# Mutating a nanobody against a haloacid dehalogenase-like hydrolase

The starting design was a 125-residue nanobody (VHH) that set all three CDR loops against a haloacid dehalogenase-like family hydrolase from Bacilli, possibly one domain of the full protein. All structures and outcomes here came from a structure prediction model, and real binding may differ.

Target sequence: MTYKNIVFELDGTLYDHQLPFKRSVEKCFPTLDIQQIDNIYKRFRYWSDVAFPKYTKKFISIEQLRIFRCQKTIEEFGIDSISRTEALDFQADYE

Starting nanobody: QVQLVESGGGSVQAGGSLRLSCAASGTIFNINALGWFRQAPGKEREGVAALKVIEADTYYADSVKGRFTVSLDNAKNTVYLQMNSLKPEDTALYYCAADVRYSRRPLLRESYDYWGQGTQVTVSA

Here is the predicted structure of the unmutated complex.
């Protein structure tokens, strides 16, 4: 990935990704308040950033990062718990 | 496929300290939480302390808050339980456990998939 492509993806994270992210949240977690989608996405990115250094240092897998960020985010917005399978299904739908 | 080996148990007088270690091996990249449990004779196994691996949040049973500290050395894949101000009622077989299902409640034994064989802690008056 070139520097230009990396910067372009970061610039688009909130706006360019919001429609696919929103659709996946609506599909996978229909009880969440979708009016909060901007906040939900912001927390999803935050938890990704919390886990990322441990992933790059090889203390966790990419799968563990993906499960973690999904679970932490969804818990903040009113779902008590989601399973490992539910988090991975979200990740697969979102991608 | 996670193996857990506890060590560091022993006998100590009340007021003393011990540090337990639990070395994790195998498919350790899937571990969400590492917990310490204990079982005294005639009692059920109860959660003592736990640590979420990624965010490093810690959880303690009320009976040990302020006296016990759980910590993780990521480089050694080893979780520790520092036990200070030990009391006779802390006497128990102490178990290390690993959660790979990403369970919500880290002090519940039902949240854990893999268990060590235990290490004995005996606190005399």
């Amino acid at each position: 990935m070139t520097y230009k492509n990396i910067v372009f993806e970061l610039d688009g994270t909130l706006y360019d990704h919001q429609l696919p992210f929103k659709r996946s949240v609506e599909k996978c977690f229909p009880t969440l308040d979708i009016q909060q989608i901007d906040n939900i996405y912001k927390r999803f990115r935050y938890w990704s950033d919390v886990a990322f250094p441990k992933y790059t240092k090889k203390f966790i897998s990419i799968e563990q990062l993906r499960i973690f960020r999904c679970q932490k985010t969804i818990e903040e917005f009113g779902i008590d718990s989601i399973s490992r399978t539910e988090a991975l299904d979200f990740q697969a739908d979102y991608e | 496929q996670v193996q857990l080996v506890e060590s560091g148990g022993g006998s100590v007088q009340a007021g003393g300290s011990l540090r337990l270690s639990c070395a994790a091996s195998g498919t350790i990249f899937n571990i969400n939480a590492l917990g310490w449990f204990r079982q005294a004779p005639g009692k059920e196994r109860e959660g003592v302390a736990a640590l979420k691996v990624i965010e490093a949040d810690t959880y303690y049973a009320d009976s040990v808050k302020g006296r016990f500290t759980v910590s993780l050395d990521n480089a050694k894949n080893t979780v520790y339980l520092q036990m200070n101000s030990l009391k006779p009622e802390d006497t128990a077989l102490y178990y290390c456990a690993a959660d790979v299902r990403y369970s919500r409640r880290p002090l519940l034994r039902e949240s854990y998939d893999y268990w060590g064989q235990g290490t004995q802690v005996t606190v005399s008056a």

Numbering runs sequentially along each chain, not by an antibody scheme. In CDR1, Phe29 rested on target Phe59 and Ile60, and the Ile31 backbone hydrogen-bonded to target Gln64. In CDR2, Ile54 sat against target Ala51, Ile60 and Phe68, with Glu55 beside Phe68 and paired with target Lys72. Framework Asn74 touched target Phe59. From CDR3, Tyr102 met target Ile67 and Gln71, and Arg104 reached target Asp80 and Ser81.

## Step 1: Y102F and R104K

Both mutations were in CDR3. Tyr102 had lain on the target's helical Ile67 and Gln71, its backbone hydrogen-bonded to Gln71. Arg104 had touched target Asp80 and Ser81, bonding to the Asp80 backbone.

The pair ranked better and became the running best. Phe102 contacted target Gln64, Ile67, Phe68 and Gln71, while Lys104 kept the backbone bond and added a salt bridge to Asp80. Binder Asn30 gained a backbone hydrogen bond to Gln64. Broader ring packing or the new charge pair could have been responsible.

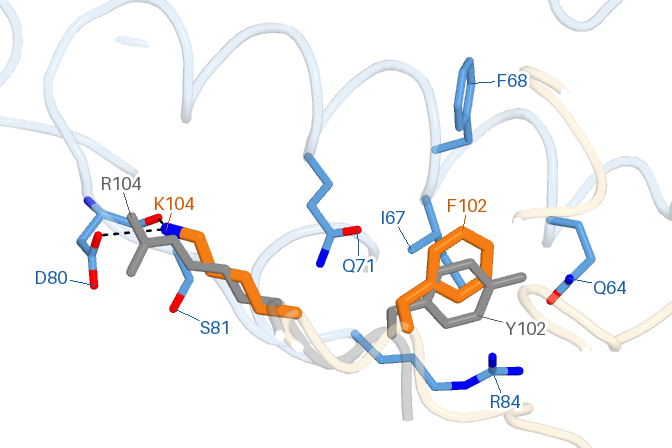
Y102F and R104K near target Gln64, Ile67, Phe68, Gln71 and Asp80, with old side chains gray, new ones orange and target residues blue. These views use one predicted model apiece and draw its polar contacts as dashes; the text follows the consensus of the predictions, so the two can differ.

## Step 2: N30S

Asn30 in CDR1 had bonded to target Gln64 through its backbone. Serine was predicted to be tolerated, with no gain, so the running best stood. Ser30 only grazed target Gln64 and Arg84, and binder Asn74 lost a hydrogen bond to target Lys54. Neither bond seemed essential.

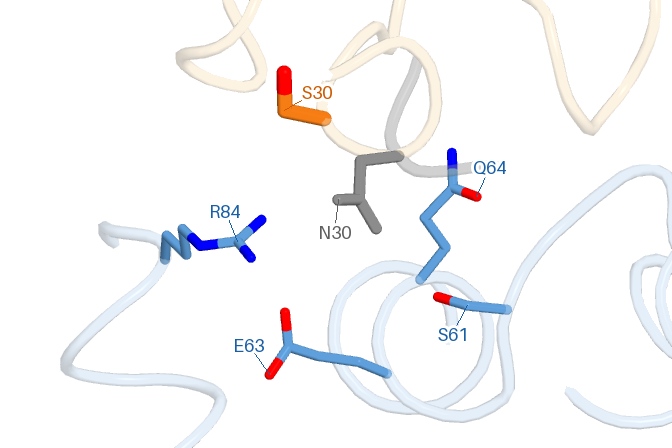
N30S with target Ser61, Glu63, Gln64 and Arg84.

## Step 3: E55L and K104S

Glu55 in CDR2 had touched target Phe68 and paired with Lys72, while Lys104 in CDR3 had held target Asp80. The double mutant ranked worse and was dropped. The model could not place it reliably, leaving no contacts to interpret and no way to apportion blame from this step alone.

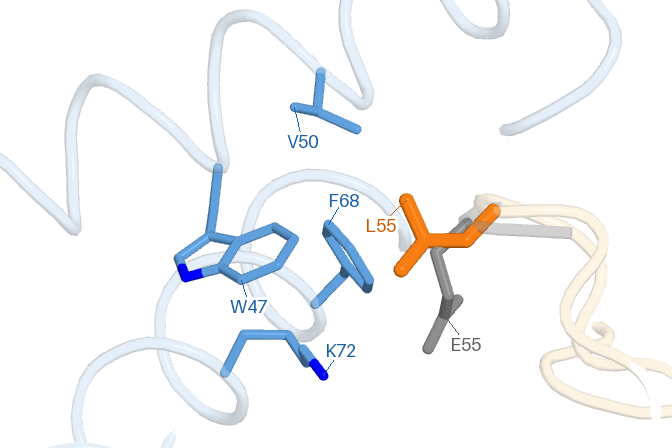
E55L with target Trp47, Val50, Phe68 and Lys72.

## Step 4: I54M

Ile54 in CDR2 had nestled among target Ala51, Ile60 and Phe68. Methionine ranked far worse and was discarded. No trustworthy pose emerged, but a longer, more flexible chain may have suited this hydrophobic spot less well than compact, beta-branched isoleucine.

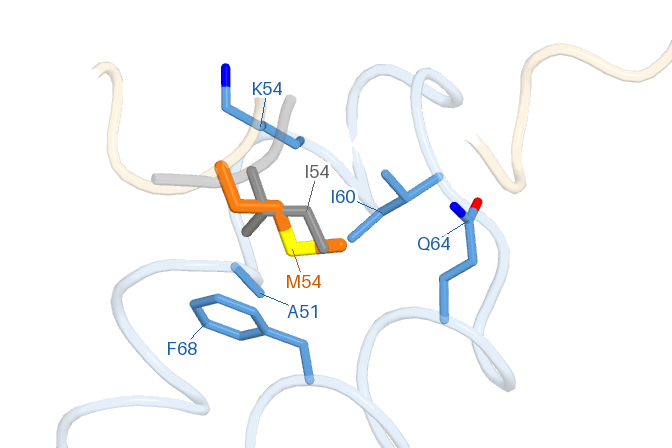
I54M with target Ala51, Lys54, Ile60, Gln64 and Phe68.

## Step 5: K104H

Lys104 had engaged both the charge and the backbone of target Asp80. Histidine left the ranking about level, and lysine stayed. His104 hydrogen-bonded to target Glu75 and the Ile82 backbone and touched Ser81, while binder Ile54 picked up target Gln64. This polar region apparently offered alternative partners that made up for the salt bridge.

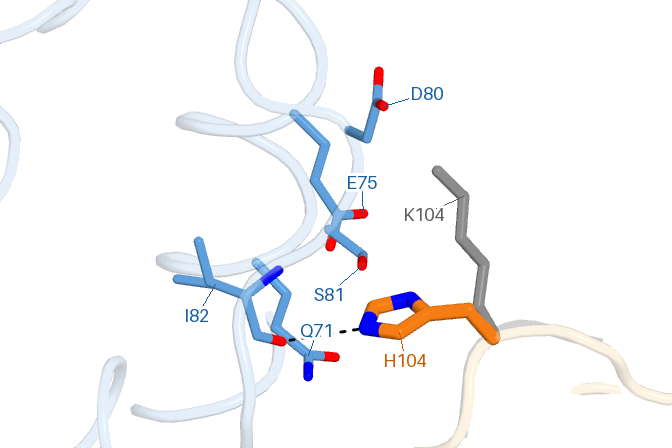
K104H with target Gln71, Glu75, Asp80, Ser81 and Ile82.

## Step 6: A56D

Ala56 in CDR2 had made no lasting contact with the target. Aspartate was predicted to be advantageous and joined the running best. Asp56 formed a salt bridge with target Lys54, and binder Ile54 gained contact with target Gln64. The new charge pair probably outweighed the losses: binder Asn30 and Phe102 let go of Gln64, and Asn74 of Lys54.

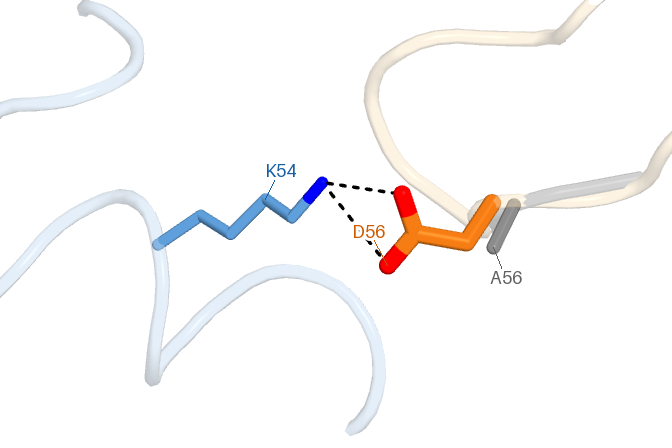
A56D with target Lys54.

## Step 7: F29Y and F102L

Phe29 in CDR1 had lain against target Ile60, Ser61 and Gln64, with a backbone bond to Gln64. Phe102 in CDR3 had covered target Ile67 and Gln71.

Together the mutations ranked about the same and were not kept. Tyr29 sat on target Phe59 and Ile60, and Leu102 on Gln71 and Lys72. Binder Lys104 gained a salt bridge to target Glu75 and Asn74 regained its bond to target Lys54, but binder Lys52 came near the like-charged target Lys72. Gains and losses may have cancelled.

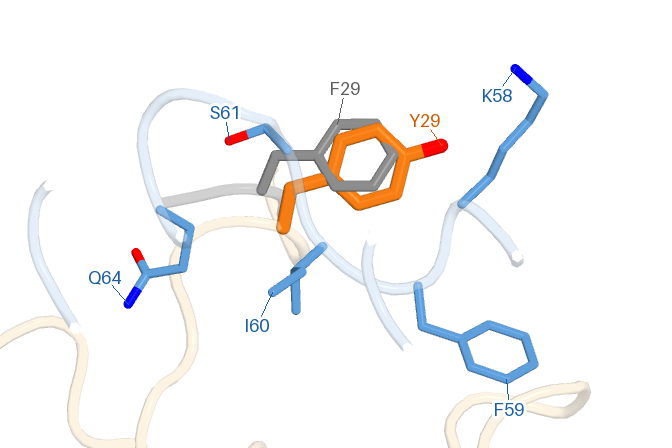
F29Y with target Lys58, Phe59, Ile60, Ser61 and Gln64.

## Step 8: E55L

Glu55 had rested on target Phe68 while forming its salt bridge to Lys72. With leucine there, the design ranked far better and took over as the running best.

Leu55 settled against target Trp47, Val50 and Phe68, a hydrophobic helical surface that likely favored a nonpolar chain over a carboxylate. Binder Asn74 recovered its bond to target Lys54 and Phe102 its contact with Gln64, though Phe29 lost its backbone bond to Gln64. This cast suspicion on K104S in step 3, although that design also lacked Asp56.

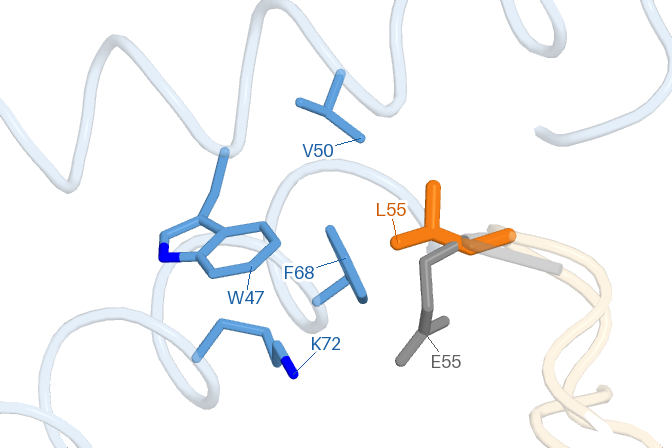
E55L with target Trp47, Val50, Phe68 and Lys72.

## Step 9: I54L and F102P

Ile54 had contacted target Ala51, Ile60, Gln64 and Phe68. Phe102 had spread over target Gln64, Ile67, Gln71 and Arg84, with a backbone bond to Gln71.

The combination was predicted to be severely damaging and was rejected. Its placement was too uncertain to read. Leucine branches differently from isoleucine, and proline restricts the backbone and lacks an amide hydrogen, so either could have been at fault.

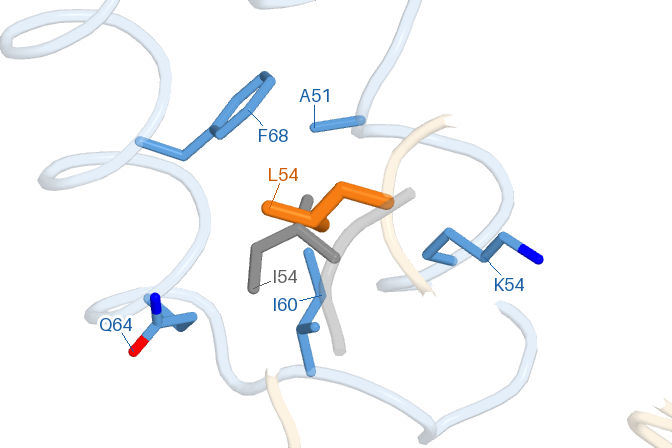
I54L with target Ala51, Lys54, Ile60, Gln64 and Phe68.

## Step 10: V100E

Val100 in CDR3 had only brushed target Arg84. Glutamate ranked far worse, so valine remained. Glu100 stayed equally peripheral and formed no salt bridge. Binder Phe102 gained target Phe68, but Phe29 lost Ser61 and Gln64, and Leu55 lost Val50. These distant shifts suggested that valine had helped support the binder's loops.

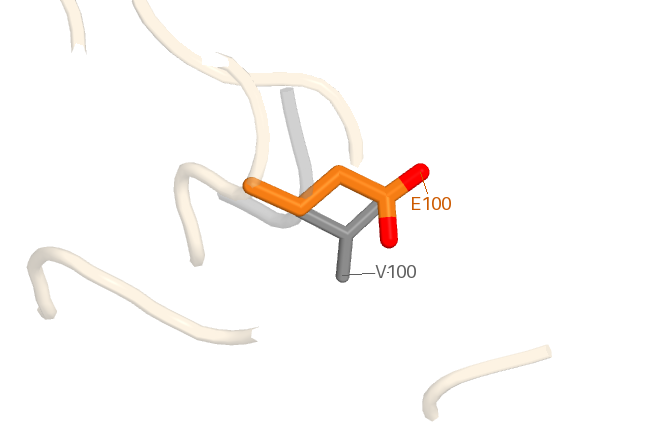
V100E, with no target residue close enough to be drawn.

## Step 11: F29Y

Phe29 had leaned on target Phe59, Ile60, Ser61 and Gln64. Tyrosine was predicted to be tolerated but no better, and was not adopted. Tyr29 kept the first three partners, hydrogen-bonded to the target's Lys58 backbone and used its own backbone to bond to Ser61. Either ring seemed to suit this loop, with the added bonds bringing no net benefit.

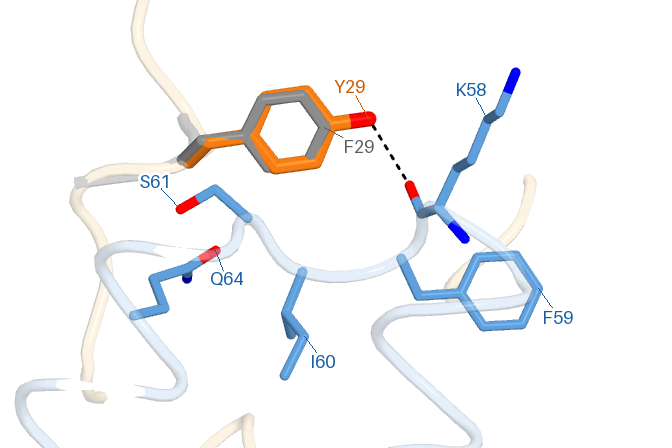
F29Y with target Lys58, Phe59, Ile60, Ser61 and Gln64.

## Step 12: F102Q

Phe102 had spanned target Gln64, Ile67, Gln71 and Arg84 and bonded to Gln71 through its backbone. Glutamine ranked far worse and was set aside.

Gln102 retained only Ile67. Binder Phe29 slid from target Phe59, Ile60 and Gln64 onto Lys58, while Asn32 bonded to target Gln64 and Lys104 touched Ser81. Losing a bulky nonpolar group at 102 probably unsettled the wider interface.

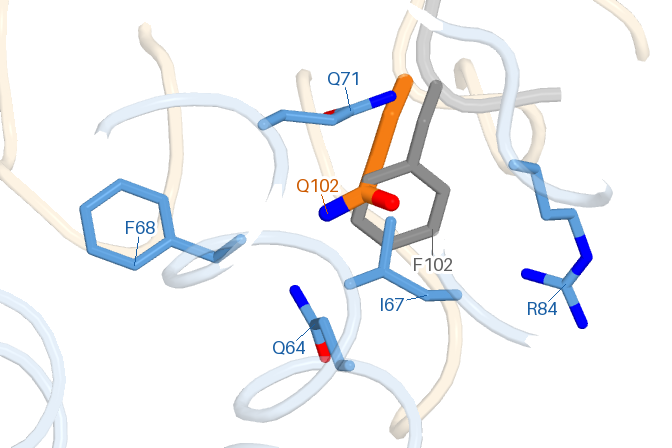
F102Q with target Gln64, Ile67, Phe68, Gln71 and Arg84.

## Step 13: N30T

Asn30 had by now only fleeting contact with target Glu63, Gln64 and Arg84. Threonine ranked better and was carried forward. Thr30 merely skimmed Gln64, so the contacts did not explain the gain. Its beta branch, absent from the serine tried earlier, might have steadied CDR1.

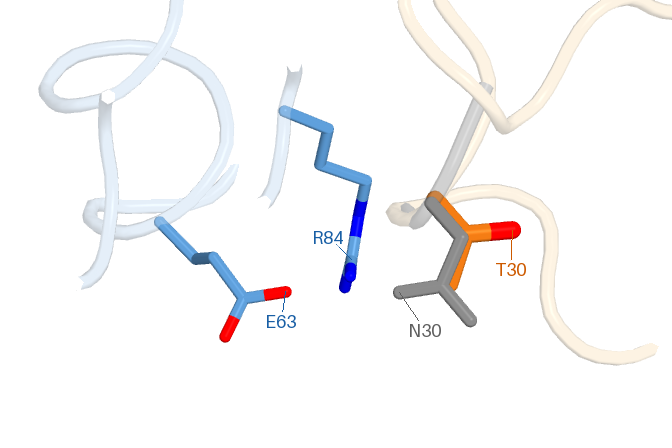
N30T with target Glu63 and Arg84.

## Step 14: F102Y

Phe102 still lay across target Gln64, Ile67, Gln71 and Arg84, with its backbone bond to Gln71. Restoring the original tyrosine was predicted to be damaging, and phenylalanine stayed.

Tyr102 kept Ile67, Arg84 and the backbone bond but no longer packed against Gln64 or Gln71, while binder Phe29 gained a backbone bond to Gln64. The hydroxyl may have kept the ring from seating fully, which suggested that Y102F had contributed in step 1.

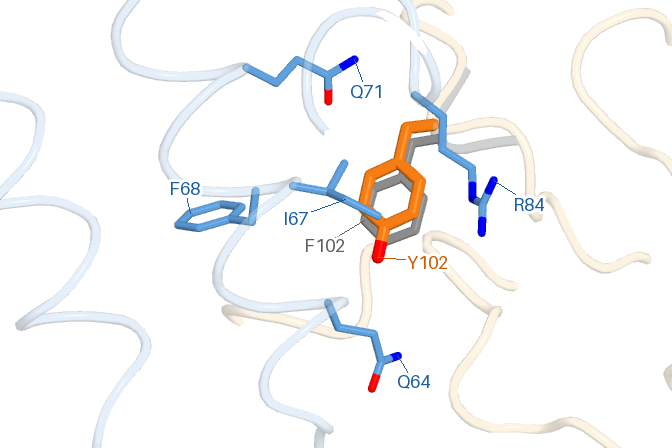
F102Y with target Gln64, Ile67, Phe68, Gln71 and Arg84.

## Step 15: R101G

Arg101 in CDR3 had made only glancing contact with target Arg84. The glycine variant ranked far worse and was abandoned. Gly101 was just as marginal, so direct contacts offered no explanation. Glycine may have loosened the loop that presented Phe102.

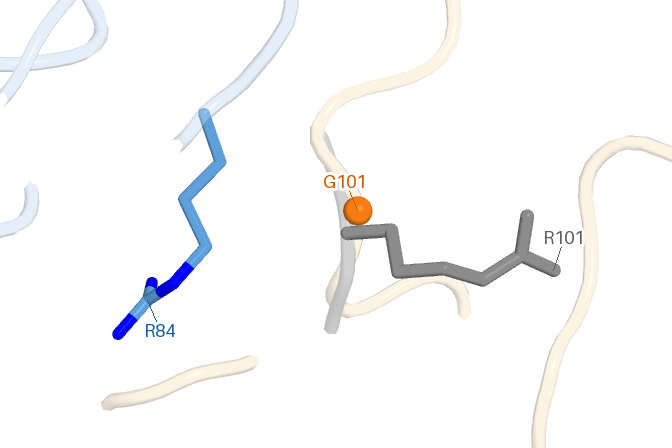
R101G with target Arg84.

## Step 16: I31Y

Ile31 in CDR1 had hydrogen-bonded to target Gln64 through its backbone. Tyrosine was predicted to be highly damaging and was not retained. The model found no dependable arrangement for this complex. Perhaps the large ring disturbed the loop shape that allowed the bond.

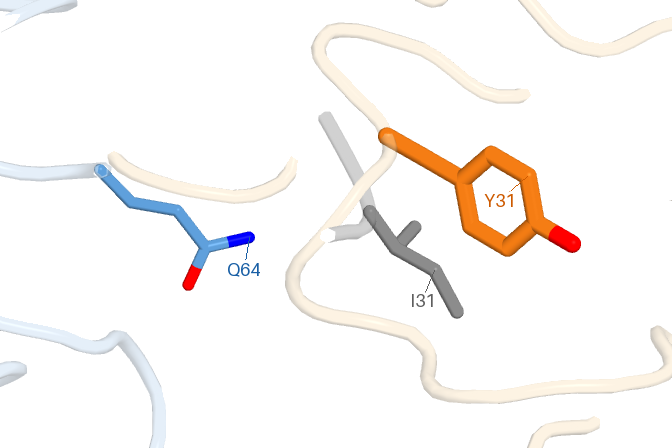
I31Y with target Gln64.

## Step 17: F102A

Phe102 had combined its backbone bond to target Gln71 with side-chain contacts to Gln64, Ile67, Gln71 and Arg84. Alanine ranked far worse, leaving the running best unchanged. Ala102 preserved the bond but none of the packing, and binder Phe29 gained a backbone bond to Gln64. Backbone bonds apparently could not replace the buried nonpolar surface.

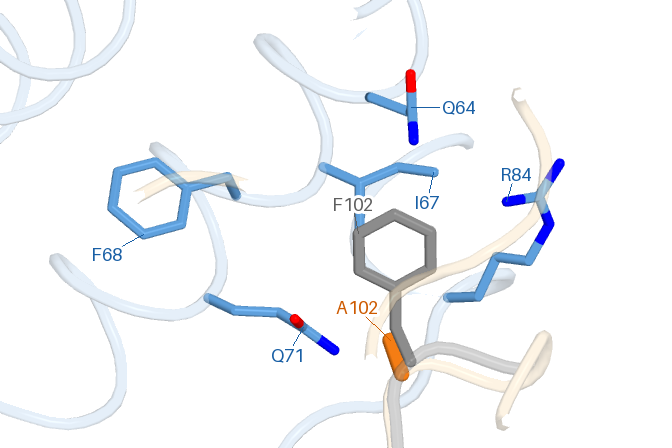
F102A with target Gln64, Ile67, Phe68, Gln71 and Arg84.

## The resulting design

The overall best came from step 13 and carried N30T, E55L, A56D, Y102F and R104K. It ranked far better than the start, and its interface was predicted with confidence.

Final nanobody: QVQLVESGGGSVQAGGSLRLSCAASGTIFTINALGWFRQAPGKEREGVAALKVILDDTYYADSVKGRFTVSLDNAKNTVYLQMNSLKPEDTALYYCAADVRFSKRPLLRESYDYWGQGTQVTVSA

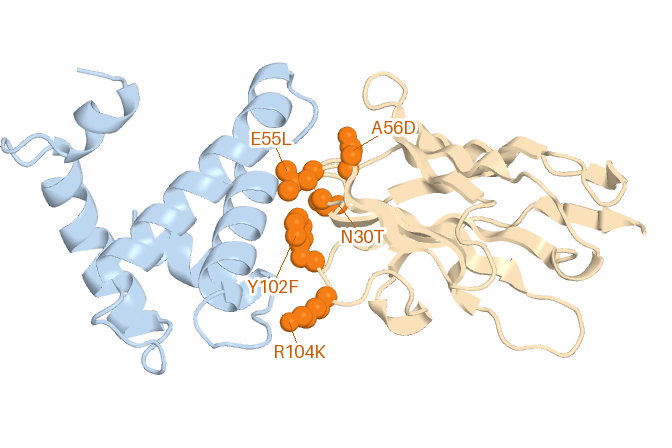
The whole final complex, with the target pale blue, the binder pale orange and side chains that differ from the start as orange spheres.

## What this target wants from a binder

The predictions favored a hydrophobic center, with binder Ile54 against target Ala51, Ile60 and Phe68, and Leu55 against Trp47, Val50 and Phe68. Leucine at 55 far outranked glutamate despite giving up a salt bridge. Binder position 102 was best served by phenylalanine across target Gln64, Ile67, Gln71 and Arg84, with leucine tolerated in the one pairing with F29Y. At 29, either phenylalanine or tyrosine could cover target Phe59 and Ile60.

Around that center, the model favored polar partners: binder Asp56 for target Lys54, and lysine or histidine at 104 near target Asp80 and Ser81. Threonine was preferred at 30, for unclear reasons.

The predictions argued against methionine at 54 and against glutamine, alanine or, less strongly, tyrosine at 102. K104S, I54L and F102P remained suspect, though each was tried only in a pair. They also favored keeping binder Ile31, Val100 and Arg101. Those side chains did little directly with the target, yet the one replacement tried at each ranked far worse, possibly because they held the contacting loops in shape.